Designing a minibinder for a carboxysome shell protein

The site on this carboxysome shell protein from Bacillales posed a mixed chemical problem. Its strands and a helix presented hydrophobic side chains close to charged groups and exposed backbone, so a binder had to cover greasy surface while compensating polar atoms for the water they lost.

Target sequence: MVRALGMVETKGLATSIEVADAMLKNSHVSLVNQANVGGSLVTIFIEGNVSAVQNAVETGKAVAQQTGALLGCDVIPHPDASIKRLFR

Starting binder, 68 residues: MSRLDRETIEVYELFKNSLHHLFRKGRYSRARAIIKLFVKDKFPKKSEKEVQELTSHVMEYTKKKLAQ

The two are predicted to dock like this:
Amino acid sequence: MVRALGMVETKGLATSIEVADAMLKNSHVSLVNQANVGGSLVTIFIEGNVSAVQNAVETGKAVAQQTGALLGCDVIPHPDASIKRLFR
Amino acid sequence: MSRLDRETIEVYELFKNSLHHLFRKGRYSRARAIIKLFVKDKFPKKSEKEVQELTSHVMEYTKKKLAQ
């Protein structure tokens, strides 16, 4: 069963680690991957039920905003089934 | 059809709903991240240059499909 996918993109690895830590501590979500898509841009991917992912993304957004390093965030409530290939 | 073209369509079809969602919201870097992660997983022998090339082709193909 495919769960919701959450994403928080930050400038810099240090902020991405803080974001991931906060999301995992404050919501019932799992960290599924991270990716660098160019330069210092890091995207943290999480999964869980829709409300948990939405809550986690809001938490991660707030953490990244405090340092000015937030580049963006998204939730995909019903991603393609193949998204499971990204989960460890 | 080239191998690159076949691989591009294959990846697109596996993620088209997620890609369309992100593209409609203008979330291109996040869409690219998803594609890159999958390309590395599905094609572990590809060089970084080859991964970037296929990723870019999937991005362009998705843009074309949405323009239709």

The binder met the site with two helices and their connecting loop. Each variant was made from the best design so far and compared with it. All structures and effects on binding were computed rather than measured.

1. With K25R and I34L in place, the binder was predicted to outbind the starting design by a wide margin. In helix 2, L34 kept isoleucine's contacts with target F45 and I83 but exchanged target L86 for L5. In helix 1, R25 only grazed target D74, where lysine had formed a salt bridge. Binder L22, R30 and R32 also gained packing. Leucine may have fitted the hydrophobic patch better, although neither replacement was tested alone. Both were carried forward.

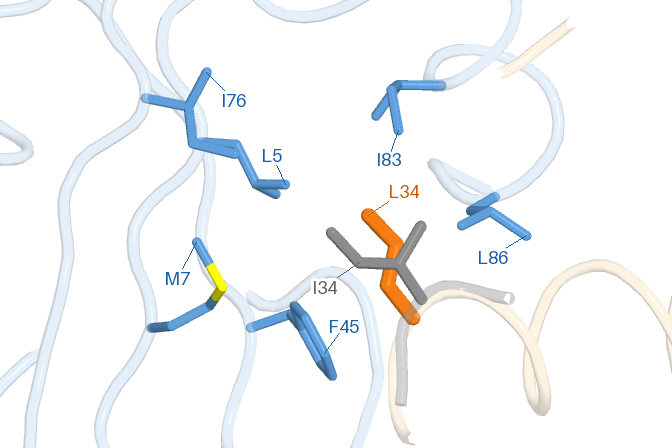
I34L among target L5, F45, I83 and L86, with the old side chain gray, the new one orange and target residues blue. These views use one predicted model apiece and draw its polar contacts as dashes; a bond that most other predictions lack is treated as absent in the text.

2. When S29H was assessed, the modelled binder underperformed the best design so far. Serine in helix 2 had hydrogen-bonded to target E9, whereas histidine merely rested against it. Depriving the carboxylate of a partner probably explained the cost.

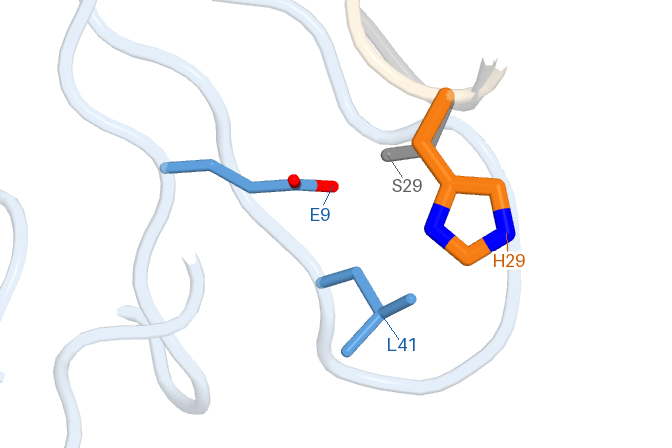
S29H beside target E9 and L41.

3. The S18L variant was predicted to bind far worse. Serine in helix 1 had hydrogen-bonded to both the backbone and the side chain of D80 in a target loop. The variant could not be placed reliably, but leucine's bulk and lack of a hydroxyl plausibly disrupted that network.

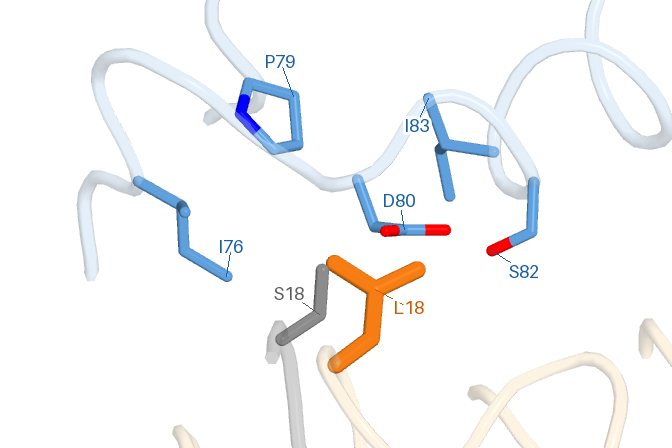
S18L near target P79, D80 and S82.

4. Given L34Y, the binder was expected to bind worse. Tyrosine touched the same target residues as leucine, L5, F45 and I83, so the contacts alone did not explain the decline. A rigid ring with a polar tip may have suited this greasy patch less well.

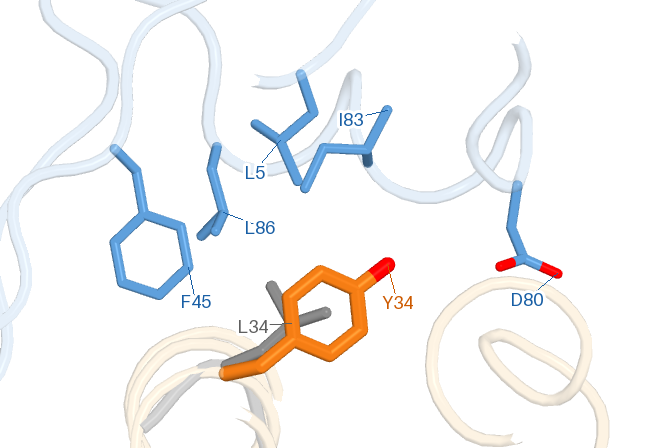
L34Y among target L5, F45 and I83.

5. Carrying D41N, the binder was predicted to attach about as firmly as before. Aspartate in helix 2 had formed a salt bridge with target R85, which the neutral amide scarcely reached. The pair apparently added little, as is common when water competes for charges. D41 stayed.

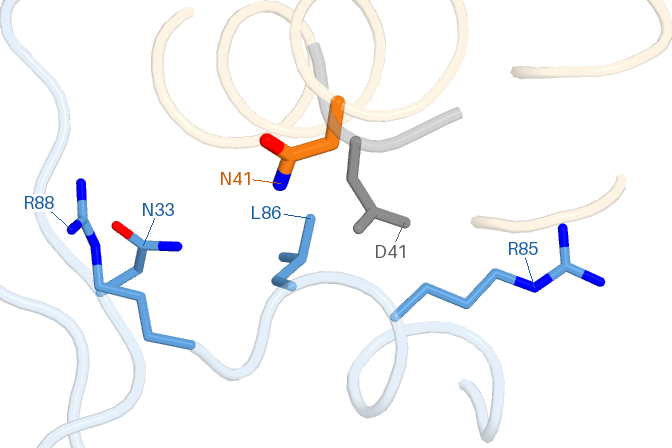
D41N near target R85 and L86.

6. With S18N and L34V in place, the modelled binder fell far below the best design so far. N18 hydrogen-bonded to target S82 and the D80 backbone but lacked serine's other bonds to D80. The shorter V34 retained target F45 while losing L5 and I83. Binder L14, F15 and N17 lost contacts too, and either replacement could have been responsible.

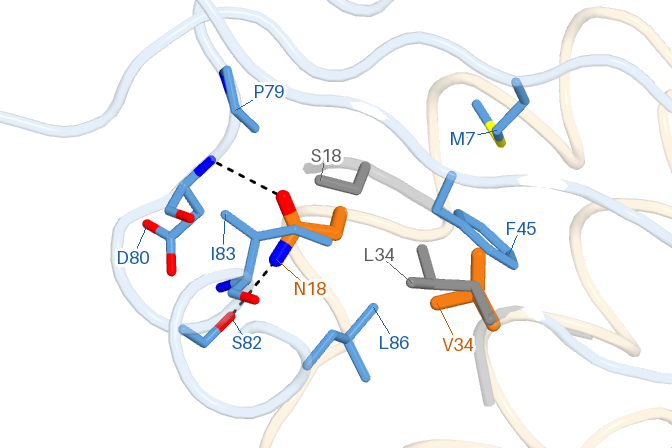
S18N and L34V with target F45, D80, S82 and I83.

7. On assessment, N17D gave predicted binding much like that of the best design so far. This helix 1 position kept its backbone hydrogen bond and packing with target D80, but a side-chain hydrogen bond gave way to neighbouring negative charges. The tolerance suggested that the side-chain bond mattered little. N17 was retained.

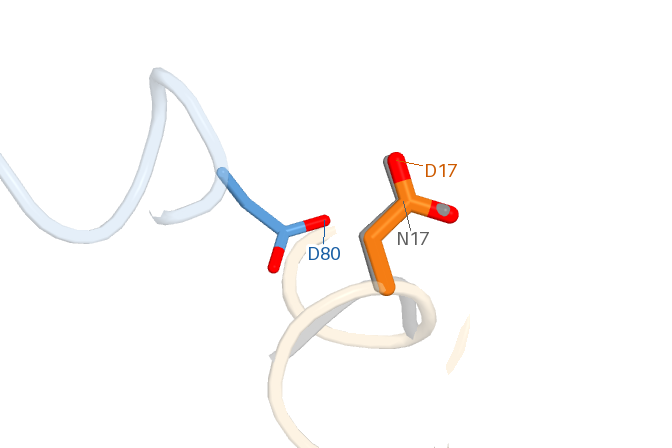
N17D beside target D80.

8. The variant with L34E and K36T was computed to bind far worse, and its placement was uncertain. L34 had lain against target L5, F45 and I83, while K36 had hydrogen-bonded to the backbone of target N36. Burying a carboxylate among hydrophobic groups was a likely penalty, though it could not be separated from the loss of lysine.

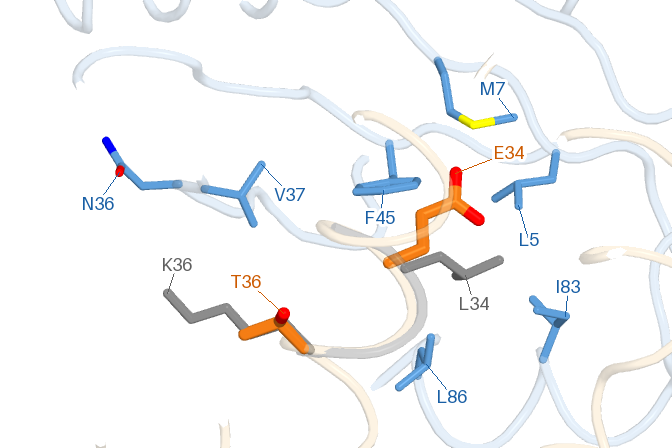
L34E and K36T, overlaid on the earlier design's pose, near target L5, N36, F45 and I83.

9. Given H21Y and L22Y, the binder was expected to bind far worse. In helix 1, H21 had hydrogen-bonded to the backbone of target V75 and touched I76, while L22 had covered target M7, D74 and I76. No dependable arrangement emerged for the variant. Two adjacent tyrosines may have crowded the target strand, but neither could be blamed individually.

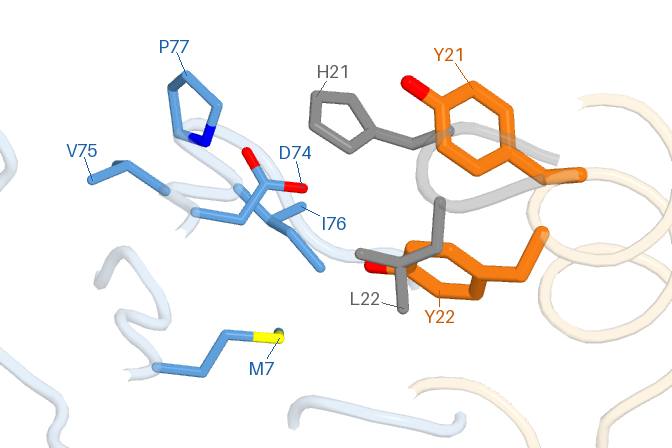
H21Y and L22Y near target M7, D74, V75 and I76.

10. Carrying R27E, the binder was predicted to hold on with roughly equal firmness. This loop residue still lay against target D74, although its salt bridge became a pairing of like charges. Binder R25 gained packing on that aspartate, perhaps compensating. The bridge seemed dispensable, but R27 stayed.

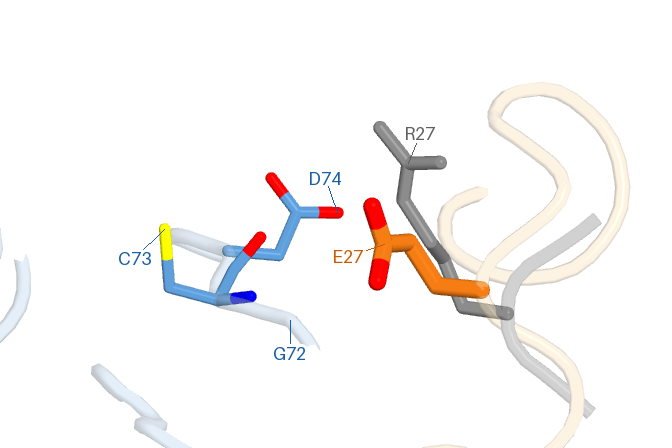
R27E beside target G72, C73 and D74.

11. With S18L and R30Q in place, the binder was predicted to underperform badly, and no trustworthy complex was obtained. R30 in helix 2 had formed a salt bridge with target E9, hydrogen-bonded to the C73 backbone and touched M7 and G72. Since S18L alone had already caused a large decline, the result said little about glutamine.

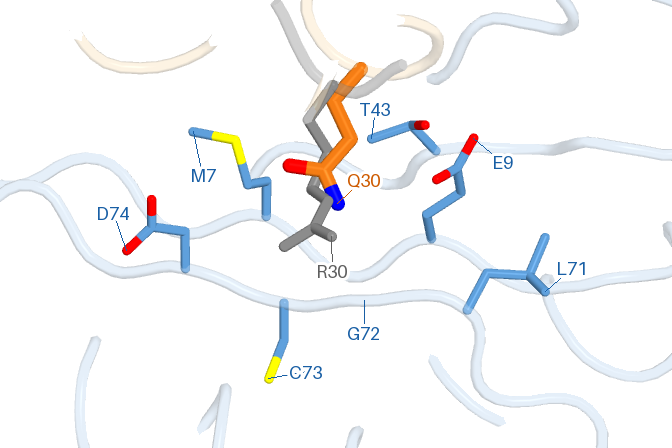
R30Q near target M7, E9, G72 and C73.

12. When S18H was assessed, computed binding fell far short of the best design so far. The new contacts could not be established. Histidine can form hydrogen bonds, so polarity alone seemed insufficient beside target D80, where a ring probably could not reproduce serine's compact geometry.

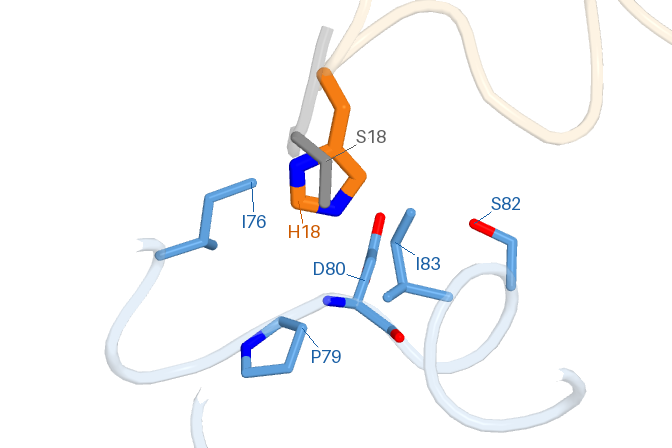
S18H near target P79, D80 and S82.

13. The S18V variant was predicted to bind far worse. Valine kept the bond from its own backbone to target D80 and added packing on target I76, P79 and I83, but serine's side-chain hydrogen bonds disappeared. Binder F38 also lost touch with target R85. Extra hydrophobic contact apparently could not repay the missing hydroxyl.

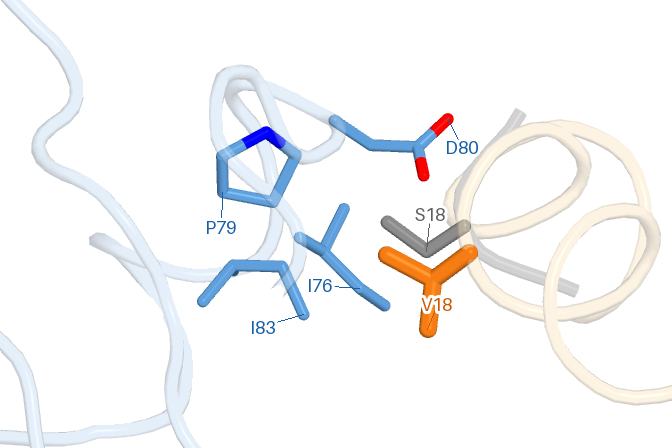
S18V among target I76, P79, D80 and I83.

14. Given N17E and S18V, the binder was expected to bind far more weakly. Both positions lost their hydrogen bonds to target D80, leaving E17 just brushing it and V18 against target I83. Binder L22 and F38 shed contacts as well. Valine alone had been very costly, so glutamate's share remained unclear.

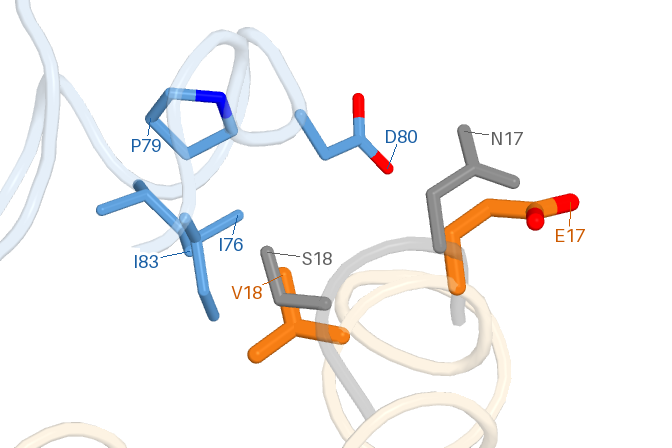
N17E and S18V near target I76, D80 and I83.

15. Carrying F15M, the binder was predicted to attach far more firmly. Phenylalanine in helix 1 had touched S82 and I83 of the target helix. Methionine kept only I83, and binder F38 lost contact with target L86. These losses did not explain the gain, though a flexible chain may have settled more easily than a ring. M15 was carried forward.

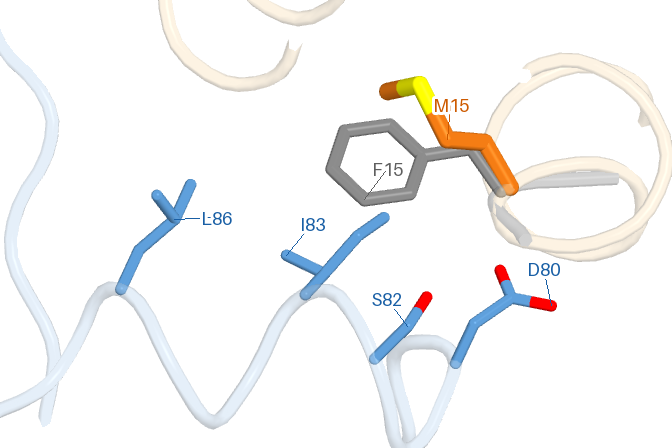
F15M near target S82, I83 and L86.

16. With R32A in place, the modelled binder roughly matched the best design so far. Alanine in helix 2 touched target V37 as arginine had, suggesting that the long, charged end contributed little. R32 was kept.

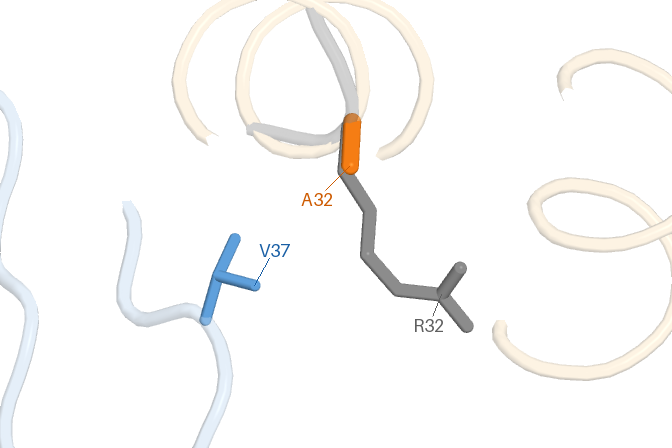
R32A beside target V37.

17. Assessed together, S18T and K36R lowered predicted binding. Threonine preserved the hydrogen bonds to target D80 and reached target I83, which binder L34 no longer touched. R36 lost lysine's bond to the backbone of target N36. Either that loss or crowding by threonine's methyl group could have accounted for the decline.

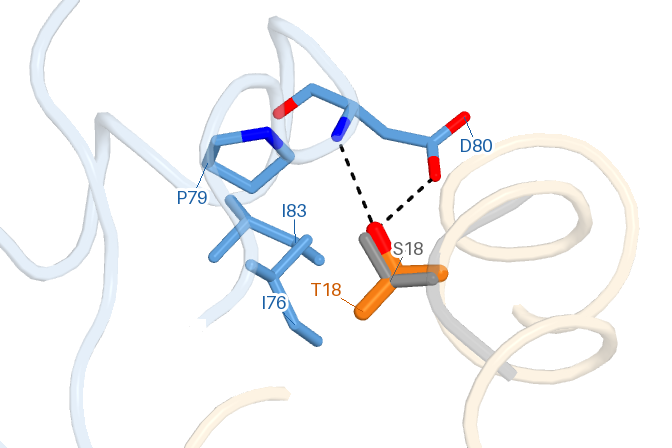
S18T near target P79, D80 and I83.

18. The R30Y variant was computed to bind far worse. Arginine had by now formed salt bridges with both target E9 and D74. Tyrosine lost these, yet retained the packing and hydrogen-bonded to the backbone of target G72 and C73, while binder H21 and R25 gained bonds to target D74. These plentiful contacts left the size of the decline unexplained.

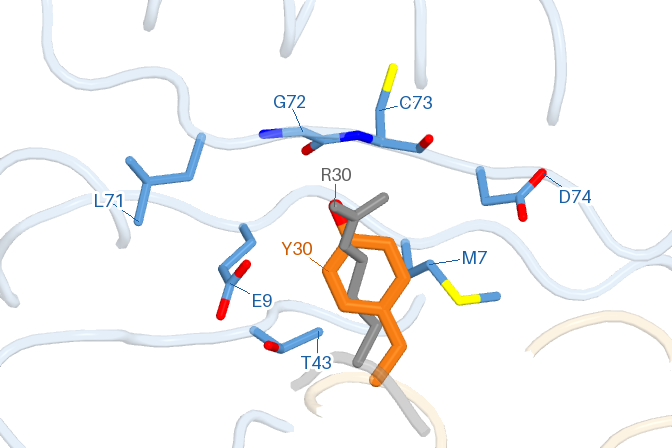
R30Y among target M7, E9, G72, C73 and D74.

19. Given R30L, the binder was expected to bind better. Leucine gave up arginine's salt bridges and its hydrogen bond to the C73 backbone, and nestled against target M7, C73 and D74. Binder R25 gained a salt bridge with target D74 and binder A33 reached target T43, while binder L37 lost target A35. Since tyrosine had removed the same bridges, its penalty more likely came from its bulk or shape. L30 was kept.

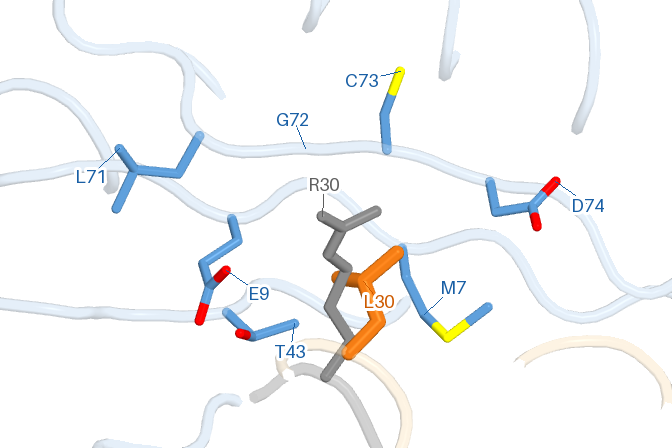
R30L among target M7, E9, T43, C73 and D74.

The best design overall combined F15M, K25R, R30L and I34L. It had a confidently modelled interface and was predicted to bind far better than the start.

Final sequence: MSRLDRETIEVYELMKNSLHHLFRRGRYSLARALIKLFVKDKFPKKSEKEVQELTSHVMEYTKKKLAQ

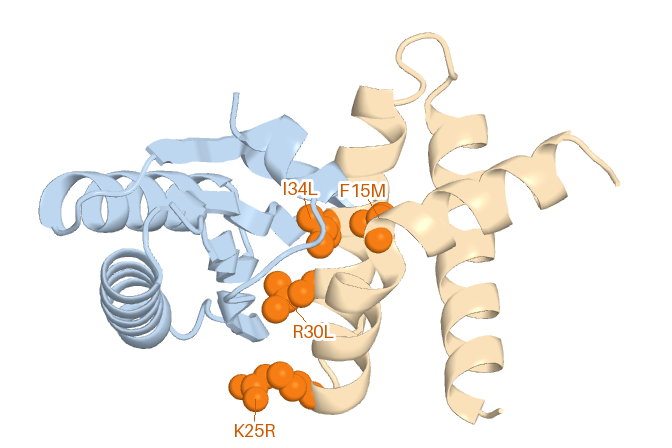
The final complex, with the target pale blue, the binder pale orange and side chains that differ from the start as orange spheres.

Taken together, the predictions favored a small polar anchor beside well-fitted hydrophobic side chains. The anchor was binder S18, hydrogen-bonded to target D80. The preferred packing came from methionine at 15 against target I83, leucine at 30 against target M7, C73 and D74, and leucine at 34 against target L5, F45 and I83. Serine at 29 was favored over histidine beside target E9. Binder H21, L22 and K36 seemed worth preserving, although they were only replaced in pairs of changes, whereas positions 17, 27, 32 and 41 each tolerated a change of charge. The predictions argued against larger or hydrophobic residues at 18, the aromatic rings tried at 15, 30 and 34, and probably a buried charge at 34.